Redesigning a nanobody against the ribonuclease VapC

The starting design is a 115-residue nanobody whose three binding loops, CDR1, CDR2 and CDR3, rest on a largely helical face of the bacterial ribonuclease VapC. All structures here, and all judgments of whether binding rises, falls or holds, are computed rather than measured.

Target sequence: MSRIFWDTNLFIYLIEEYGELSERVVALRRRMLSRNDQLYTSALTLGEVLVKPTELGREALRREYEAAISAGAIVIPFDVDAARIYAGIRRNREIRPPDAIQLACAVRARVDLFITNDDRLSEKTIPGIQFVTSLGKSFL

Starting nanobody: QVQLQESGGGLVQAGGSLRLSCAASGSDGIFPYMTWYRQAPGKQREWVATMALDGTTKYASSVEGRFTLSRDNAKNTVYLQMNSLKPEDTAVYYCNLFVFPGDYWGQGTQVTVSS

Folding the sequences together gives this model.
């Protein structure tokens, strides 16, 4: 049983049909469920996922997205403790602010694995996270 | 927890139509990522069609243009309308309802298409 954090795009691929990327995320989630892994994400991810239905005025869809994520994932707020971790992460200026927020929430939640679709981020070492990996390299 | 009840299978002549239903119970209105699979005797289970949470649909090339997904949120039910059926569509059809907290499968419904 592992504590696994998903970056925003993984939720997008699961919620909206993106072909092969969606198939990979579905397969990943099935493996996590079979191993009783715990799914984590940040409140930033929730906000980012809700942008599209909000822009389109699709209130019912917005509520469905929020309910699905909240039912399946532990949503970590960007609180004061995460902000302190964020400051440490941002010492590496190659890590952009949205990524640093996600990573700070992941460290705050003590996740074992951070999964992203950004290959550049997947090669970085982040104190407090055992592994940061890309969707294409994750074979859980 | 969530339970799926499939229905609508049966025997039909080639060129005919069937509508499969997958009714979910124990779900408080969350409309999940829904997929139909089928398994013919002696073959591997194959993907047929998927509806994502936003309503986007995709179909296997072997059924595109003939099969249509739809849903009724009030009844918590998804449908697979199967038109222009061929003998090679003969299989047990399985509904898979994927939600973030779980991955649920129906028991299957038999579709037999006679020539």
């Amino acid at each position: 049983m592992s504590r696994i954090f998903w970056d925003t795009n993984l939720f997008i691929y699961l919620i909206e049909e993106y072909g092969e990327l969606s198939e990979r995320v579905v397969a990943l989630r099935r493996r996590m469920l079979s191993r009783n892994d715990q799914l984590y994400t940040s409140a930033l991810t929730l906000g980012e996922v809700l942008v599209k239905p909000t822009e389109l005025g699709r209130e019912a869809l917005r509520r469905e997205y929020e309910a699905a994520i909240s039912a399946g994932a532990i949503v970590i707020p960007f609180d004061v403790d995460a902000a302190r971790i964020y400051a440490g992460i941002r010492r590496n200026r190659e890590i952009r602010p949205p990524d640093a927020i996600q990573l700070a929430c992941a460290v705050r939640a003590r996740v074992d694995l951070f999964i992203t679709n950004d290959d550049r981020l997947s090669e970085k070492t982040i104190p407090g996270i055992q592994f940061v990996t890309s969707l294409g390299k994750s074979f859980l | 927890q969530v339970q799926l009840q499939e229905s609508g299978g049966g025997l039909v002549q080639a060129g005919g139509s069937l509508r499969l239903s997958c009714a979910a119970s124990g779900s408080d209105g969350i409309f999940p990522y829904m997929t139909w699979y089928r398994q013919a005797p002696g073959k591997q289970r194959e993907w047929v069609a998927t509806m994502a949470l936003d309503g986007t649909t995709k179909y296997a090339s072997s059924v595109e243009g003939r099969f249509t997904l739809s849903r009724d949120n009030a009844k918590n039910t998804v449908y697979l309308q199967m038109n222009s059926l061929k003998p090679e569509d003969t299989a047990v059809y399985y509904c898979n309802l994927f939600v973030f907290p779980g991955d649920y499968w129906g028991q299957g419904t038999q579709v037999t298409v006679s020539s």

Residues are numbered sequentially along each chain, not by an antibody scheme. In CDR3, Phe98 and Phe100 cover a hydrophobic patch that includes the target's Phe11, Leu14 and Ile15, while Asp103 forms a salt bridge with target Arg30. CDR1 touches target Val26 and Ala67, and CDR2 lies along target Ile15, Glu16 and Glu17. Each step alters the parent, meaning the best design so far.

Step 1. T56N replaces a CDR2 threonine that rests against target Glu17. The prediction is that it leaves complex formation essentially unaffected, so the parent stays. Asn56 only grazes target Glu16, suggesting that this position contributes little.

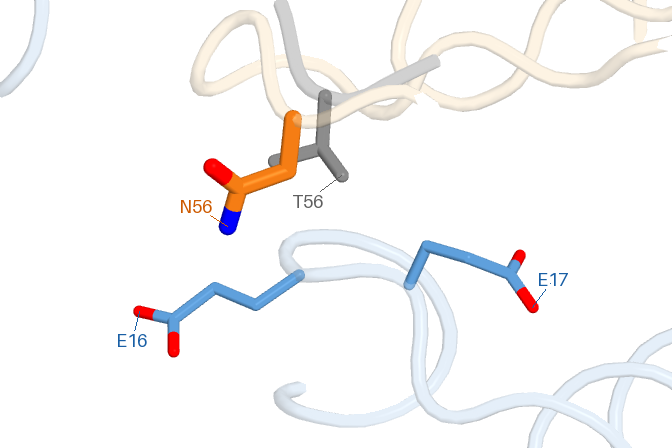
T56N near target Glu16 and Glu17, with the old side chain gray, the new one orange and target residues blue. These views use one predicted model apiece and draw its polar contacts as dashes; a bond that most other predictions lack is treated as absent in the text.

Step 2. Y33L replaces a CDR1 tyrosine that hydrogen-bonds to target Glu17 and touches Val26. Its predicted effect is to improve binding, and the variant becomes the parent. Leu33 meets target Leu14 and Tyr18, and the binder's Thr50 and Lys58 now reach Tyr18 too. The smaller side chain may let the binder close around that ring, outweighing the lost hydrogen bond.

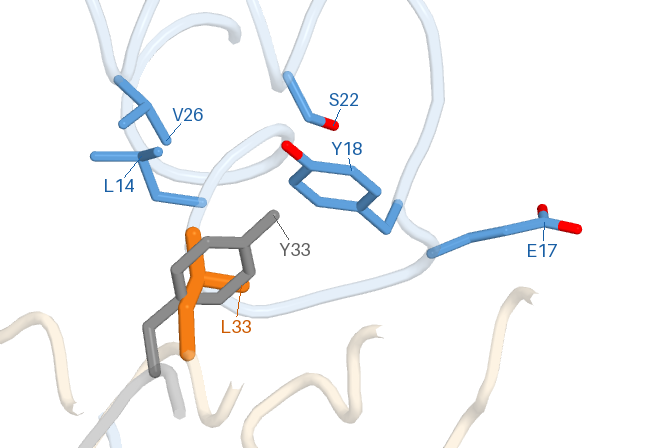
Y33L with target Leu14, Glu17, Tyr18 and Val26.

Step 3. F100V replaces the CDR3 ring lodged among target Trp6, Phe11, Leu14, Ala68, Ile69 and Gly72. According to the prediction, the variant binds far worse than the parent, and it is dropped. No reliable bound arrangement emerges, but valine is probably too short to fill this pocket.

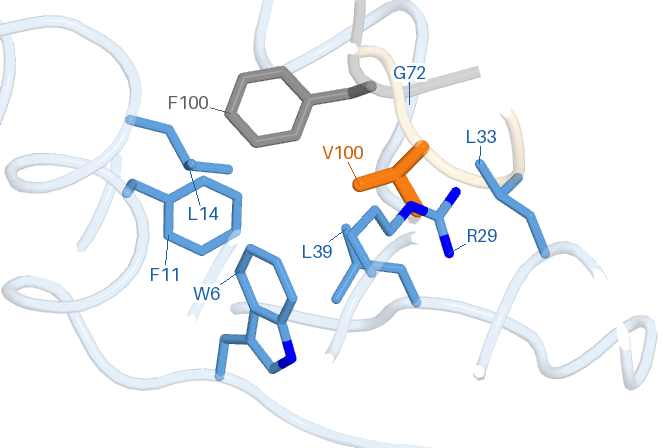
F100V laid onto the parent's pose, with target Trp6, Phe11, Leu14 and Gly72.

Step 4. F100L replaces the same ring, at a position whose backbone also hydrogen-bonds to target Arg29. It seems to enhance predicted affinity and is carried forward. Leu100 keeps that bond and most of the pocket contacts, exchanging target Ala68 for Leu39. Leucine reaches one carbon farther than valine and is more adaptable than a flat ring, which may explain its fit.

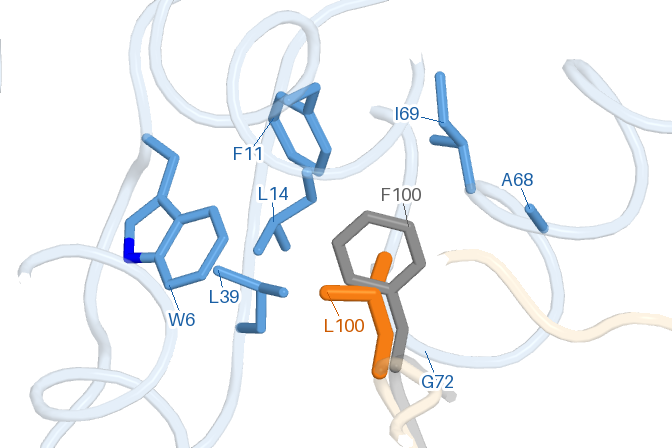
F100L among target Trp6, Phe11, Leu14, Leu39 and Ile69.

Step 5. K58I replaces a CDR2 lysine lying against target Tyr18. In the model it disfavors complex formation, so lysine stays. Ile58 makes no lasting contact, and the binder's framework Trp47 also loses Tyr18. A long, flexible chain can apparently lie along the ring where a short, branched one cannot.

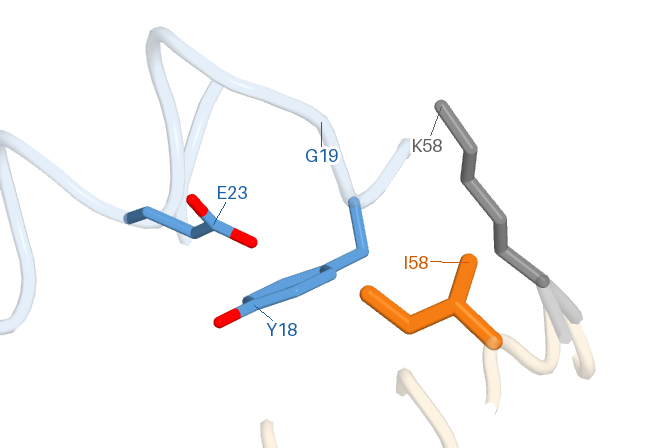
K58I beside target Tyr18, Gly19 and Glu23.

Step 6. K58W puts tryptophan in place of that lysine beside target Tyr18. The computed effect is a large reduction in binding, and the parent is kept. The variant cannot be placed with confidence. Its rigid rings may crowd the site, and, like isoleucine, it removes a positive charge near an acidic target loop.

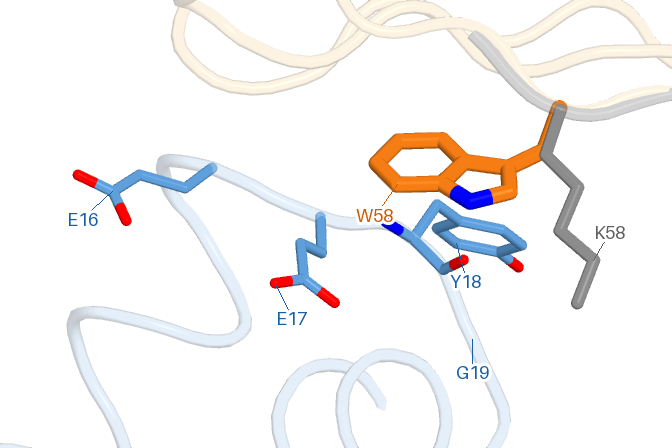
K58W laid onto the parent's pose, with target Glu16, Glu17 and Tyr18.

Step 7. F98V replaces the CDR3 ring touching target Leu14, Val26 and Arg29. The variant is predicted to bind far worse than the parent and is discarded. Val98 reaches only Val26. Elsewhere, the binder's Trp47 and Thr50 lose target Tyr18, and Asp54 loses a backbone hydrogen bond to target Ile15. So small a side chain seems to unsettle the wider interface.

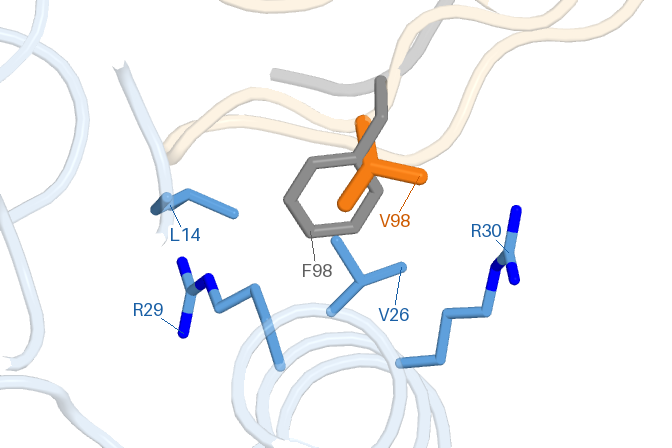
F98V with target Leu14, Val26, Arg29 and Arg30.

Step 8. A52V replaces a CDR2 alanine touching target Glu16. Modelled affinity rises, giving a new parent. Val52 keeps Glu16 and adds target Ile15, so its extra methyl groups probably fill spare room beside a hydrophobic side chain.

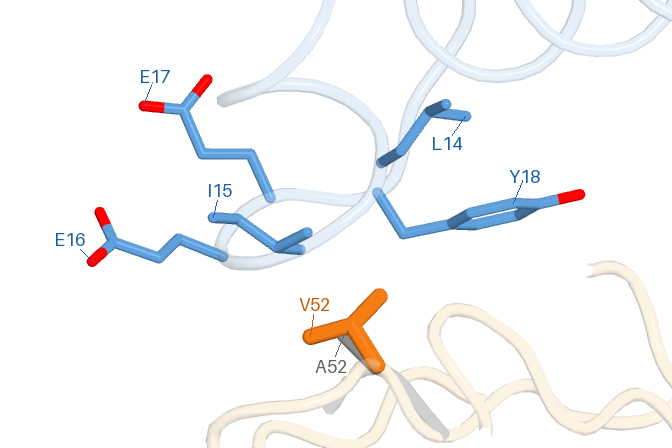
A52V beside target Ile15, Glu16, Glu17 and Tyr18.

Step 9. F98L replaces the ring that still spans target Leu14, Val26 and Arg29. It is expected to disfavor complex formation, and phenylalanine stays. Leu98 holds only Val26, as valine did, though the predicted cost is smaller. In this parent, the ring's wider reach appears useful.

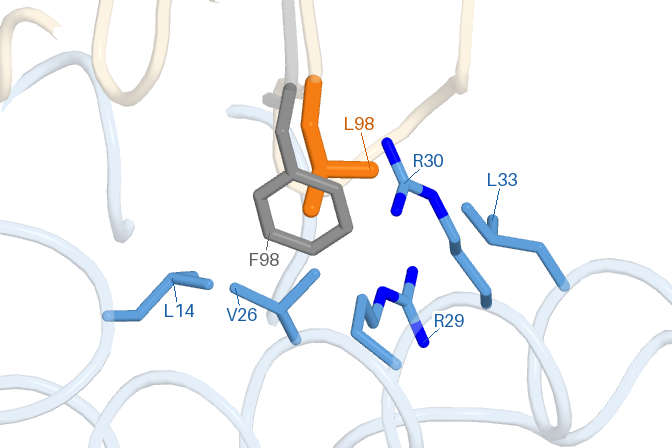
F98L with target Leu14, Val26, Arg29 and Leu33.

Step 10. I30R+L33D+L53H replaces three hydrophobic residues. In CDR1, Ile30 touches target Ala68, and Leu33 touches Leu14 and Tyr18. In CDR2, Leu53 contacts target Ile15, Glu64 and Tyr65. The combination sharply reduces predicted binding and is dropped. No dependable complex is obtained. Burying charged or polar groups against nonpolar surface is probably costly, but the blame cannot be assigned to any one replacement.

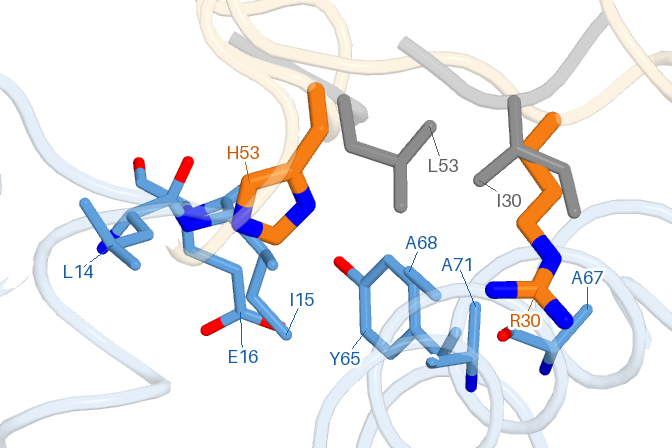
L53H and I30R laid onto the parent's pose, with target Ile15, Tyr65, Ala67 and Ala68.

Step 11. P32V replaces a CDR1 proline that only brushes target Leu14, Ile15 and Ala68. By the prediction, the variant binds better than the parent and takes its place. Val32 settles against Leu14, and the binder's framework Arg71 and Asn73 gain a salt bridge and a hydrogen bond, respectively, with target Glu64. Leu100 loses some contact with target Arg29 and Ile69. Removing proline's backbone constraint may let the loop seat more closely.

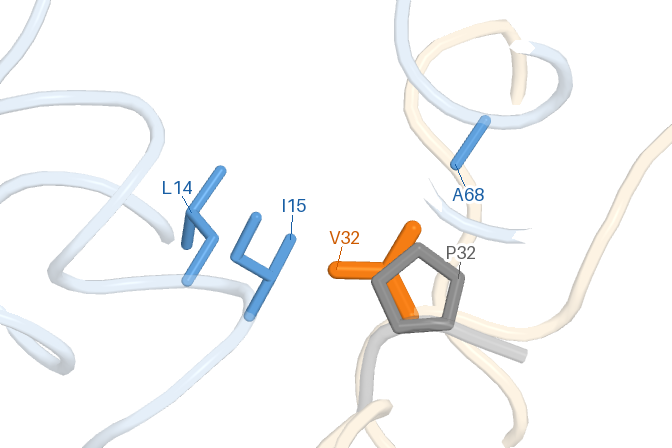
P32V with target Leu14, Ile15 and Ala68.

Step 12. D54S+T56S+P101Q alters CDR2 and CDR3. Asp54 shares a backbone hydrogen bond with target Ile15 and sits near the like-charged Glu16, Thr56 skims Glu16, and Pro101 touches target Ala71. The set seems to enhance computed affinity, and all three are retained. Ser54 keeps the backbone bond and adds hydrogen bonds to the main chain of Ile15 and Glu16, although Leu53 loses its own bond to Ile15. Ser56 remains peripheral, and Gln101 still touches Ala71. Relief of charge repulsion is a plausible reason, but no replacement is tested alone.

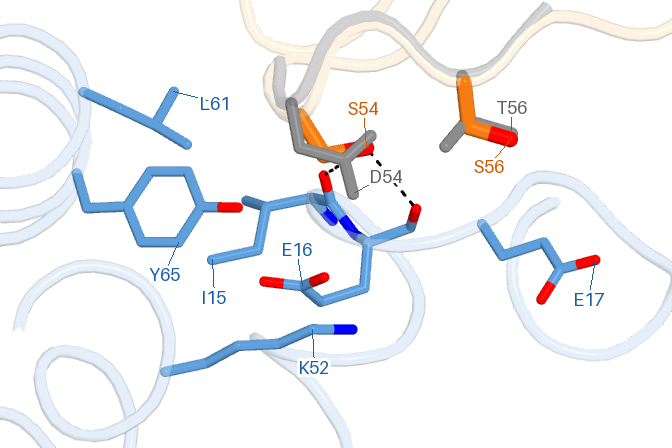
D54S and T56S near target Ile15, Glu16 and Glu17.

Step 13. L53I+S54L+D103Q replaces the leucine against target Ile15, Glu64 and Tyr65, the serine bonded to the target's main chain, and the aspartate paired with target Arg30. The model suggests that this disfavors complex formation, so the parent stands. Ile53 keeps the same partners. Leu54 gains target Tyr65 and a backbone bond to target Arg58 but lacks serine's extra hydrogen bonds. Gln103 reduces the salt bridge to a hydrogen bond, and the binder's Asn96 loses its bond to Arg30. These polar losses may explain the result, though their shares are unknown.

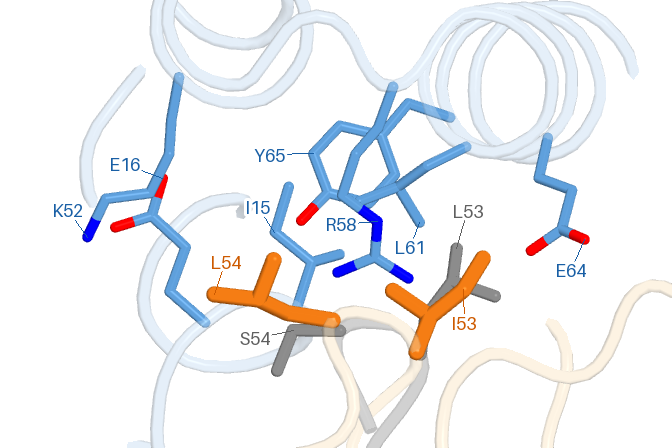
S54L and L53I with target Ile15, Glu16, Arg58, Glu64 and Tyr65.

Step 14. F98L is now made in the current parent, where Phe98 again touches target Leu14, Val26 and Arg29. It does essentially nothing to predicted binding and is not adopted. Leu98 reaches only Val26, just as in step 9, so the contacts do not explain the milder result. Perhaps the intervening replacements make the binder less dependent on the ring.

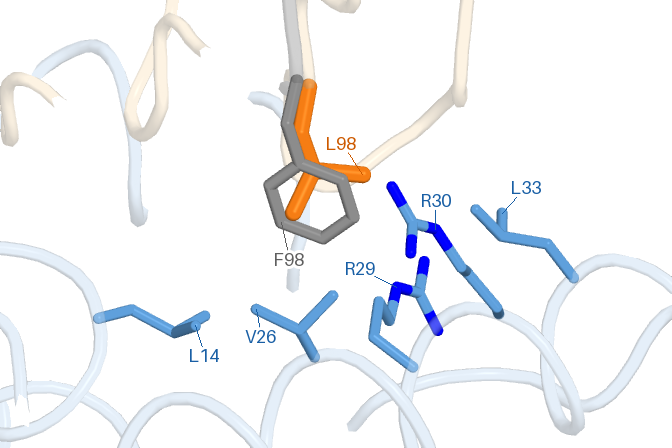
F98L with target Leu14, Val26, Arg29 and Arg30.

Step 15. I30V shortens the CDR1 isoleucine resting on target Ala67 and Ala68. The variant is predicted to bind about as well as the parent, which is kept. Val30 holds both alanines and adds target Glu64, so the extra carbon appears dispensable.

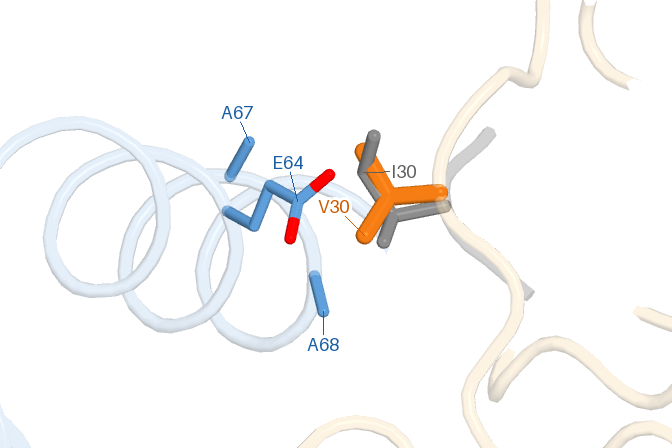
I30V with target Glu64, Ala67 and Ala68.

Step 16. V99S replaces a CDR3 valine that has no persistent contact with the target. It seems to raise modelled affinity and is accepted. Ser99 does not engage the target either, but Leu100 regains target Leu39, lost in step 12, while Phe98 loses target Leu14. The contacts offer no clear explanation, though a change in loop shape is possible.

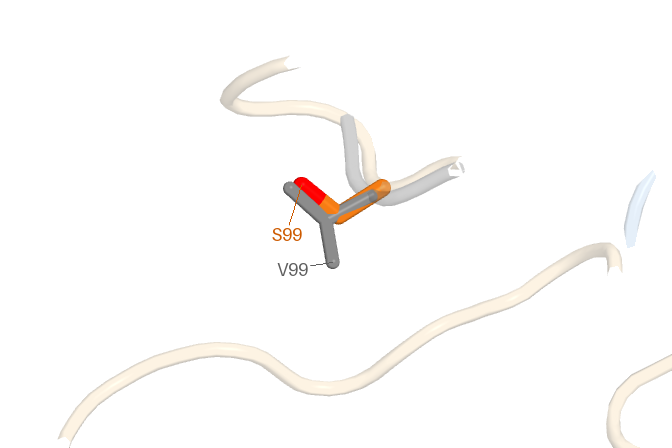
V99S, with no target residue close enough to be drawn.

The best design overall carries P32V+Y33L+A52V+D54S+T56S+V99S+F100L+P101Q. It is predicted to bind far better than the starting nanobody, through a confidently modelled interface.

Final nanobody: QVQLQESGGGLVQAGGSLRLSCAASGSDGIFVLMTWYRQAPGKQREWVATMVLSGSTKYASSVEGRFTLSRDNAKNTVYLQMNSLKPEDTAVYYCNLFSLQGDYWGQGTQVTVSS

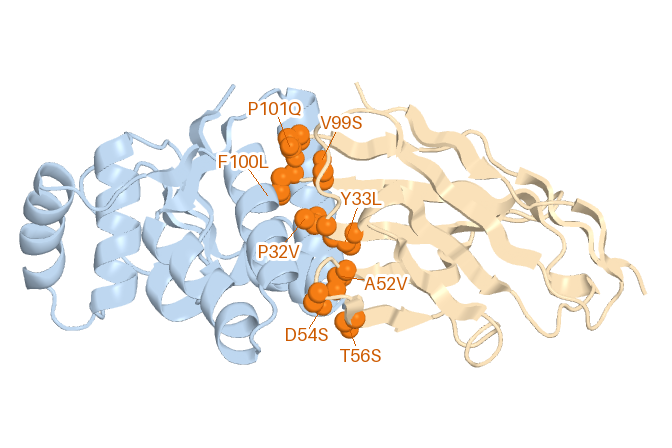
The final complex, with the target pale blue, the binder pale orange and the side chains that differ from the start as orange spheres.

Against this target, the predictions favor a hydrophobic center of well-fitted side chains. Binder position 100 does best with leucine, in the pocket formed by target Trp6, Phe11, Leu39 and Gly72. Phenylalanine is the safest choice at 98, against target Val26 and Arg29, although leucine is tolerated in a later parent. Valines at 32 and 52 and leucine at 53 gather around target Ile15. Leu33 and a long, flexible Lys58 join Trp47 and Thr50 around target Tyr18, while position 30 accepts isoleucine or valine.

Around that center, the favored design has a small, neutral hydrogen bonder at 54, Asp103 and Asn96 facing target Arg30, and Arg71 and Asn73 facing target Glu64. The evidence for 54 and 103 comes only from combined replacements, and the roles of 96, 71 and 73 rest on contacts alone. Position 56 appears tolerant, and serine is preferred to valine at 99 without touching the target.

The predictions argue against valine at 98 or 100, isoleucine or tryptophan at 58, and making the hydrophobic positions 30, 33 and 53 charged or polar together. More tentatively, they discourage an acidic side chain beside target Glu16 and the loss of the one paired with target Arg30.